Mutating a minibinder against a Lar family restriction alleviation protein

The target, a Lar family protein from Gammaproteobacteria, had this sequence: MDKLKPCPFCGSEAAEPLFIGNDHTKKRTVTIKCKAPGCTKGVTVGALRFSHEWCHEEAAKKWNTRAADTALAAAEARIAELGQALRDAFNEGWNSAVGCDYLSLDEEMRDKEFQWSQSDAAALLKEKE

The starting binder, 63 residues long, had this sequence: SIQGAINAFEKIKDVIGQNDSIELLTMAISILKTFAKSKNEEIRTMAEDLLEEYQEKLAAKLS

In silico complex, binder last:
């Protein structure tokens, strides 16, 4: 069971989950609401034949889902794409900038891979893997 | 020819123009330091000009 994040509307703690229903009723529900008296944020999960444990886990997932987390993931993916574009630029420019000075292709390829492996760019890309 | 290097500089500028985060600036600076070792004066000068610009951007973000 994941720990509940602060309320997305006001930043207050979530109140204790409210469990309604049992084996004698036809449905079980779990409600997670903001503890703050004036806040309207809440999530309720329930249906026939679902346990309180299942409902609680689903309610916690919905409570913890944040647009900011999705935006962060998208921004990180975009930075990774642009980082790969920089590696492509290194490969494309290498021959013109430095590679033309080598006497053999084998020597050039060994040095190209070495220069890349020692670069801060390669280290940063490795961290993201 | 120097067209490969010109294409590379344009790609680097396009990337940094879209996103000048500390991570991408650091990567671009590293690549430009390699190109600044070029024996071709035109390529070396272009790399050094971009290096100066991007190092200033990075310094501003870290201050």
């Amino acid at each position: 069971m994941d720990k509940l994040k602060p309320c997305p509307f006001c930043g207050s703690e979530a109140a204790e989950p409210l469990f309604i229903g049992n084996d004698h009723t036809k449905k079980r529900t779990v409600t997670i609401k903001c503890k703050a008296p004036g806040c309207t944020k809440g999530v309720t999960v329930g249906a026939l034949r679902f346990s309180h444990e299942w409902c609680h886990e689903e309610a916690a997932k919905k409570w913890n889902t944040r647009a900011a987390d999705t935006a962060l993931a998208a921004a990180e993916a975009r930075i990774a794409e642009l980082g790969q574009a920089l590696r492509d630029a290194f490969n494309e420019g290498w021959n013109s900038a430095v590679g033309c000075d080598y006497l053999s292709l084998d020597e050039e390829m060994r040095d190209k891979e070495f220069q890349w492996s020692q670069s801060d760019a390669a280290a940063l890309l490795k961290e993201k893997e | 020819s120097i067209q490969g290097a010109i294409n590379a500089f344009e790609k680097i500028k396009d990337v940094i123009g879209q996103n000048d985060s500390i991570e991408l600036l650091t990567m671009a600076i590293s690549i430009l330091k390699t190109f600044a070792k070029s024996k071709n004066e035109e390529i070396r000068t272009m790399a050094e000009d971009l290096l100066e610009e991007y190092q200033e951007k990075l310094a501003a973000k870290l201050s």

The site was largely helical. Target residues I79, L82, L86, A89, F90, W94, W116 and L124 formed a hydrophobic surface, bordered by polar residues such as R78, E92, S96 and K128. The binder covered it mainly with its first two helices. All structures and outcomes described here were predicted by computation, not measured. Each trial mutated the best design so far, called the reference.

Trial 1 combined Q18N and I31F. Binder Q18 had hydrogen-bonded to target R78 and touched L82, while I31, in helix 2, lay against target L86, F90 and W116. The variant was predicted to underperform the reference by a wide margin. It could not be placed reliably on the target. A rigid ring may have crowded the core, or the shorter amide may have fallen short of R78.

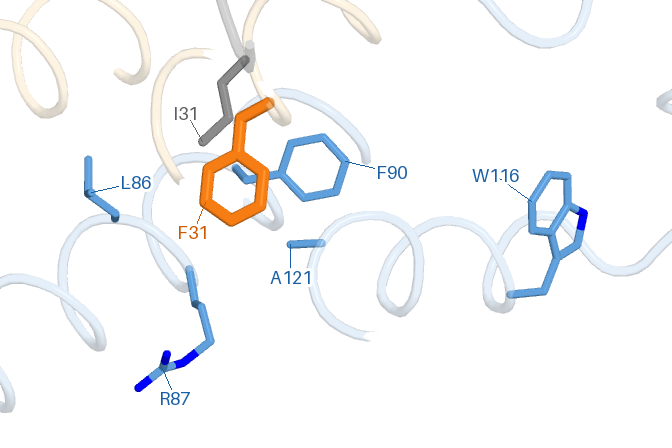
Binder mutation I31F, with the old side chain in gray, the new one in orange, and target L86, R87, F90, W116 and A121 in blue. Throughout, dashed lines are the polar contacts of just the one model drawn; the description keeps to bonds found in a majority of the models.

Trial 2 altered the binder by L24I and I43S. L24 had rested on target I79 and L82, and I43, in helix 3, on target S96 and A97. The modelled grip loosened, and no dependable binding arrangement emerged. Isoleucine branches closer to the backbone than leucine, and serine offers little nonpolar surface, so either could have spoiled the fit.

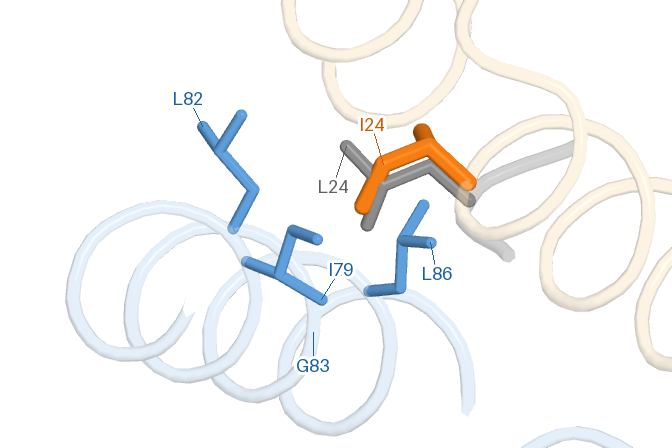
Binder mutation L24I beside target I79, L82, G83 and L86.

Trial 3 placed G4D and A8P in helix 1, where the G4 backbone had hydrogen-bonded to target S96 and A8 had touched target A89. For predicted binding, the pair was harmful. P8 met target A89, E92 and G93, but D4 found no lasting partner, and binder S1 and N7 lost hydrogen bonds to target S96 and E92. Proline lacks the amide hydrogen that a helix uses and may have distorted this stretch.

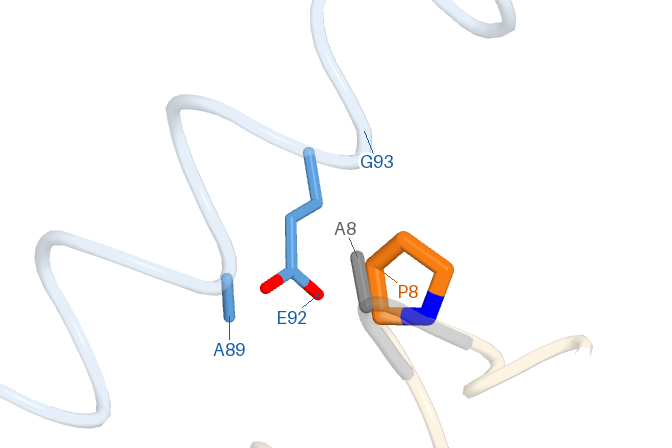
Binder mutation A8P with target A89, E92 and G93.

Trial 4 introduced I2K and T34I. Binder I2 had only grazed target S96, whereas T34, in helix 2, sat against target F90 and W94. Recognition of the target was predicted to improve, and this variant became the reference. I34 kept both aromatic neighbors and added target Q115. Binder S30 and I31 gained contacts with target A121, and K39 a salt bridge with target D101. Since K2 remained peripheral, replacing a hydroxyl with hydrocarbon beside the rings seemed the likelier cause, although neither mutation was tested alone.

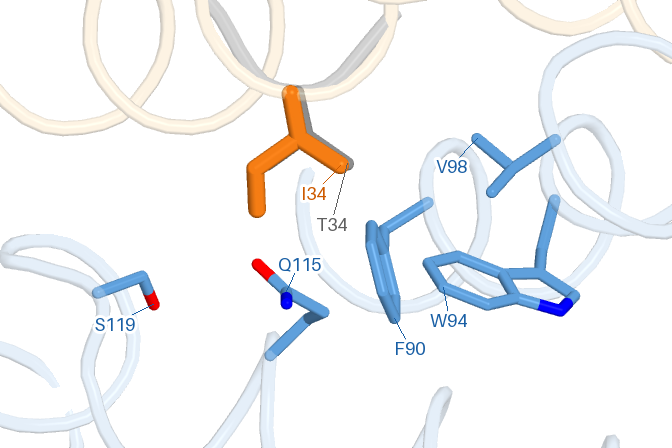
Binder mutation T34I among target F90, W94, V98, Q115 and S119.

Trial 5 paired F35R with K39R. Binder F35 had covered target F90, G93 and A97, and loop residue K39 had paired with target D101. The computed association was far weaker than in the reference, and the binder's position became uncertain. K39R preserved a charge, so suspicion fell mainly on F35R, which brought one into a nonpolar patch.

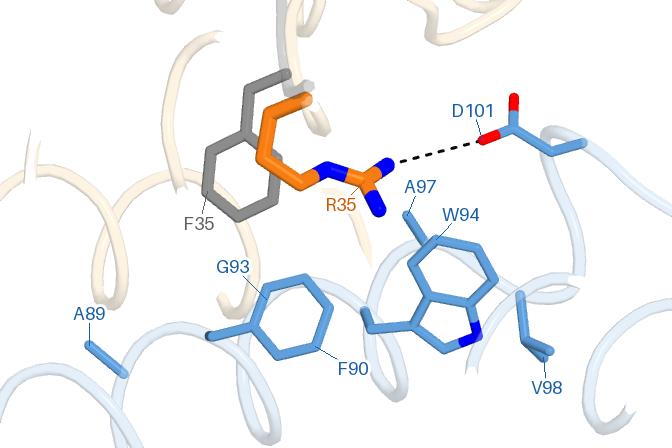
Binder mutation F35R with target residues including F90, G93, W94 and A97.

Trial 6 made G17E in helix 1 and E41D in helix 3, at positions with no stable target contact. With both in place, the binder was expected to bind about as well as before, and the reference was retained. Neither new side chain engaged the target, which probably explained the tolerance.

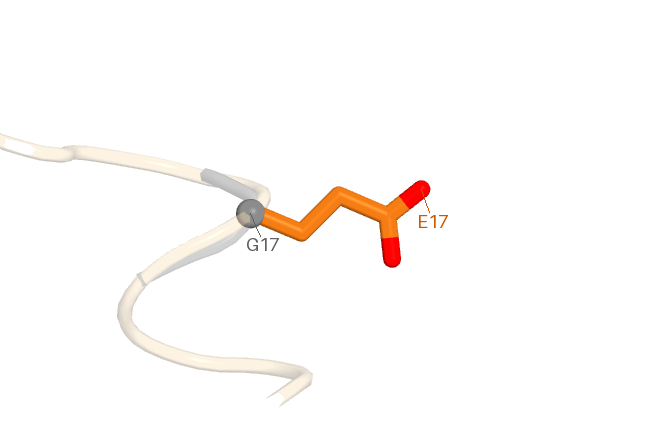
Binder mutation G17E, with no target residue near enough to be drawn.

Trial 7 repeated G17E, now with K37R in helix 2. Neither original residue had touched the target consistently. The variant roughly matched the reference in predicted binding and was not adopted. R37 hydrogen-bonded to target Q115, but such a bond at the rim competes with water and may be worth little.

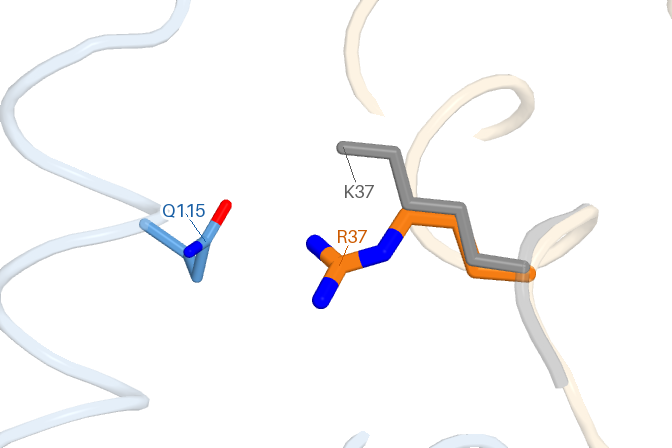
Binder mutation K37R near target Q115.

Trial 8 changed the binder by I12K and S38Q. I12, in helix 1, had leaned on target L86 and A89, while loop residue S38 touched target A97 and hydrogen-bonded to its backbone. The predicted grip loosened greatly, leaving no trustworthy model of the complex. The cost of burying lysine's charge was a plausible cause, though Q38 could have contributed.

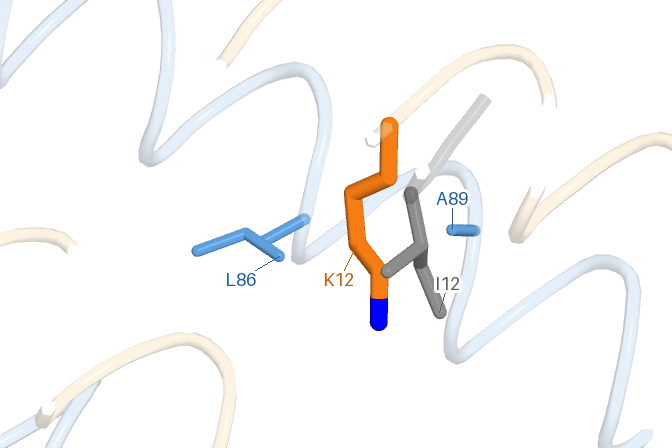
Binder mutation I12K facing target L86 and A89.

Trial 9 put M27R and F35Q into helix 2. M27 had nestled among target G83, L86, A121, L124 and L125, and F35 against target F90, G93 and A97. For computed binding, the mutations were very harmful. No convincing placement was found, presumably because charged and polar groups were poor substitutes at two hydrophobic anchors.

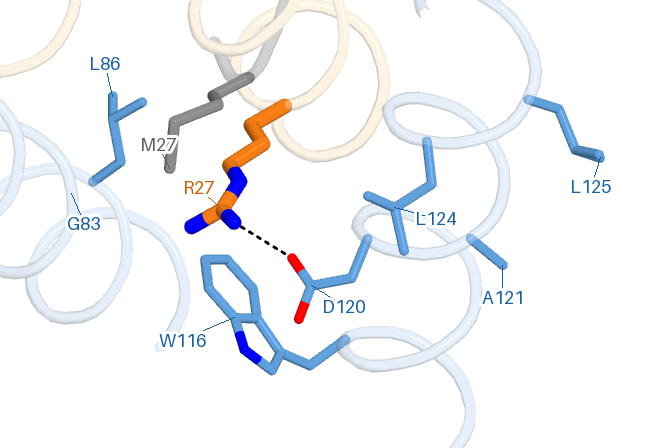
Binder mutation M27R amid target residues including G83, L86, A121, L124 and L125.

Trial 10 tested A5N and S38L. The backbone of binder A5 had hydrogen-bonded to target S96, and S38 to the backbone of target A97. Modelled recognition improved, and both mutations were carried into the new reference. N5 added a side-chain hydrogen bond to S96, while L38 traded A97 for target W94 and V98. Binder S1 gained a backbone bond with S96 as G4 lost one, and binder N40 settled against A97. The new polar bonding, the added hydrophobic burial or both could have been responsible.

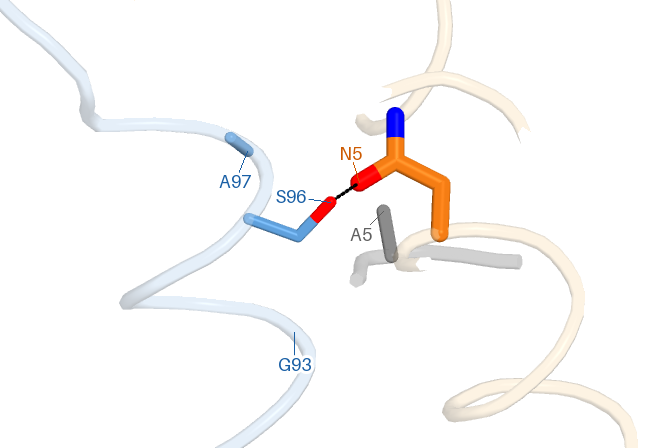
Binder mutation A5N next to target G93, S96 and A97.

Trial 11 combined N5Q and S30Q. Binder N5 had bonded to target S96, while S30, in helix 2, touched target D120 and hydrogen-bonded to the backbone of A121. The predicted association was much weaker than in the reference. Q5 touched S96 without hydrogen bonding. Q30 found new bonds to target W116 and S119, but binder E23 lost contact with target I79 and L124, suggesting that the longer side chain had displaced helix 2.

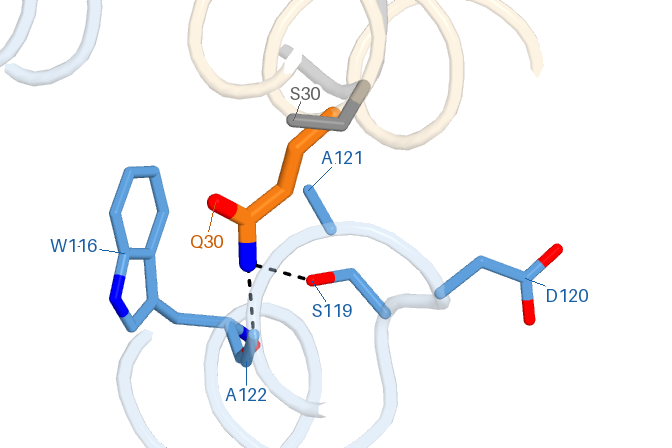
Binder mutation S30Q with target W116, S119, D120, A121 and A122.

Trial 12 made G4N and S30V. Binder G4 had just brushed target E92 and S96, and S30 had engaged target D120 and A121. With these in place, the binder was expected to bind far worse. N4 remained marginal, V30 touched only target S119, and binder S1, N5 and N7 lost hydrogen bonds. Valine, like glutamine, gave up the bond to A121, so position 30 may have needed serine's small size and hydroxyl.

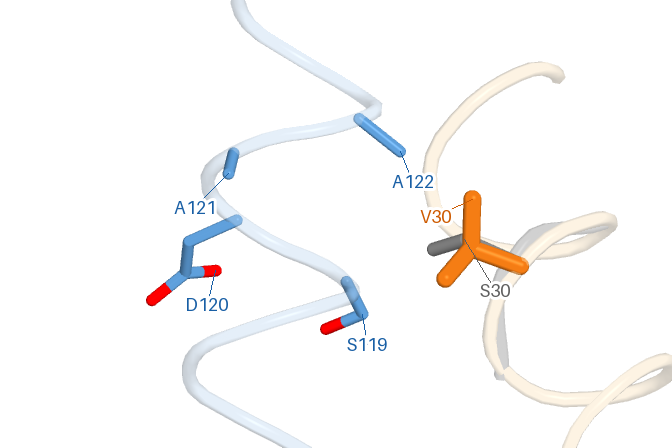
Binder mutation S30V beside target S119, D120, A121 and A122.

Trial 13 introduced I34V and N40L. Binder I34 had contacted target F90, W94 and Q115, and loop residue N40 target A97. The variant was predicted to underperform the reference. L40 still touched A97, but V34 no longer reached Q115, perhaps being too short. Binder S1 and N5 also lost bonds to target S96, a change that the local contacts did not explain.

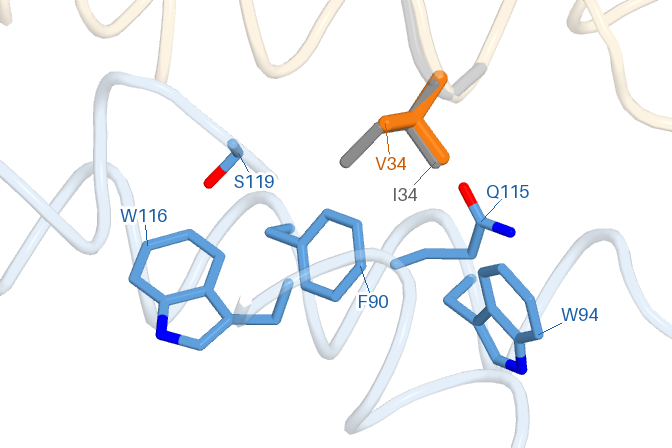
Binder mutation I34V with target F90, W94, Q115, W116 and S119.

Trial 14 altered helix 2 by I34H and K37A. I34 had lain against target F90, W94 and Q115, and in this reference K37 hydrogen-bonded to Q115. The computed grip was greatly loosened, and the binding geometry was left unresolved. Histidine's polar ring may have fitted poorly where isoleucine had been, while alanine could not supply lysine's bond.

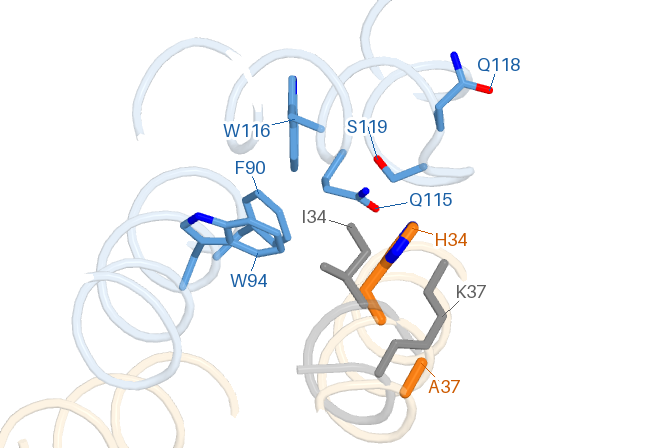
Binder mutations I34H and K37A with target residues including F90, W94 and Q115.

Trial 15 paired A8V with N19D. Binder A8 had touched target E92, and loop residue N19 target L82. For predicted binding, the pair was harmful. V8 spread across target A89, E92 and G93, and D19 formed a salt bridge with target R78, yet binder N5 and N7 lost hydrogen bonds and K11 left target A89. As with proline, a residue larger than alanine at position 8 may have shifted helix 1.

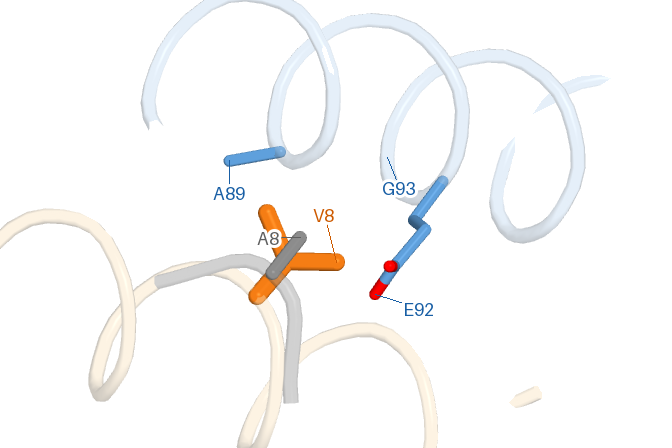
Binder mutation A8V opposite target A89, E92 and G93.

Trial 16 tested E23D and L38Y. Binder E23 had touched target I79 and L124 while forming a salt bridge with K128, and L38 had rested on target W94 and V98. Recognition was predicted to deteriorate. D23 kept the salt bridge but lost the nonpolar contacts, and Y38 left W94 while hydrogen-bonding to target A97 and D101. Bonding to target S96 also diminished. The new polar interactions apparently did not repay these losses.

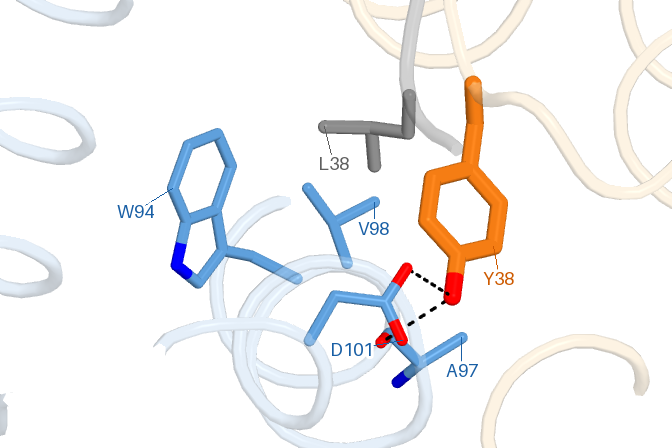
Binder mutation L38Y near target W94, A97, V98 and D101.

The best design was therefore that of trial 10, carrying I2K, A5N, T34I and S38L. Its interface was modelled with confidence, and it was predicted to bind far better than the starting binder.

Its sequence was: SKQGNINAFEKIKDVIGQNDSIELLTMAISILKIFAKLKNEEIRTMAEDLLEEYQEKLAAKLS

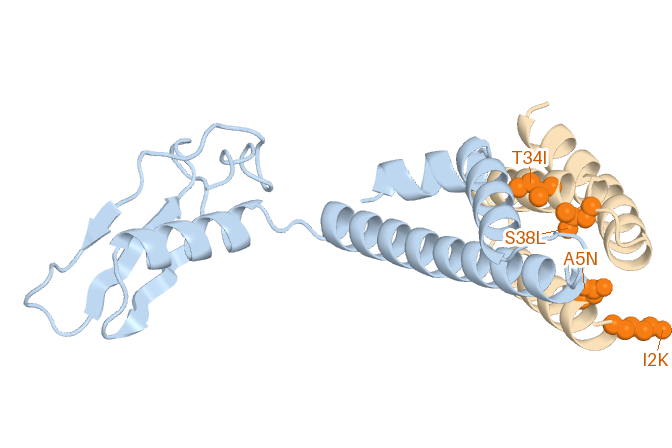
The final complex, with the target in pale blue, the binder in pale orange, and side chains that differ from the start as orange spheres.

Because the mutations came in pairs, preferences at single positions remained inferences. The predictions favored a hydrophobic binder face of I12, V15, L24, M27, I31 and F35 over the target surface around L82, L86 and F90, extended toward target W94 by aliphatic I34 and L38. Around it they favored a small A8, serine at 30 for the backbone of target A121, asparagine at 5 for target S96, and a glutamate at 23 long enough to touch target I79 and L124 while pairing with K128. They disfavored charged or polar replacements in the hydrophobic face, extra bulk at binder positions 8, 30 and 31, and new hydrogen bonds or salt bridges gained at the expense of the existing fit.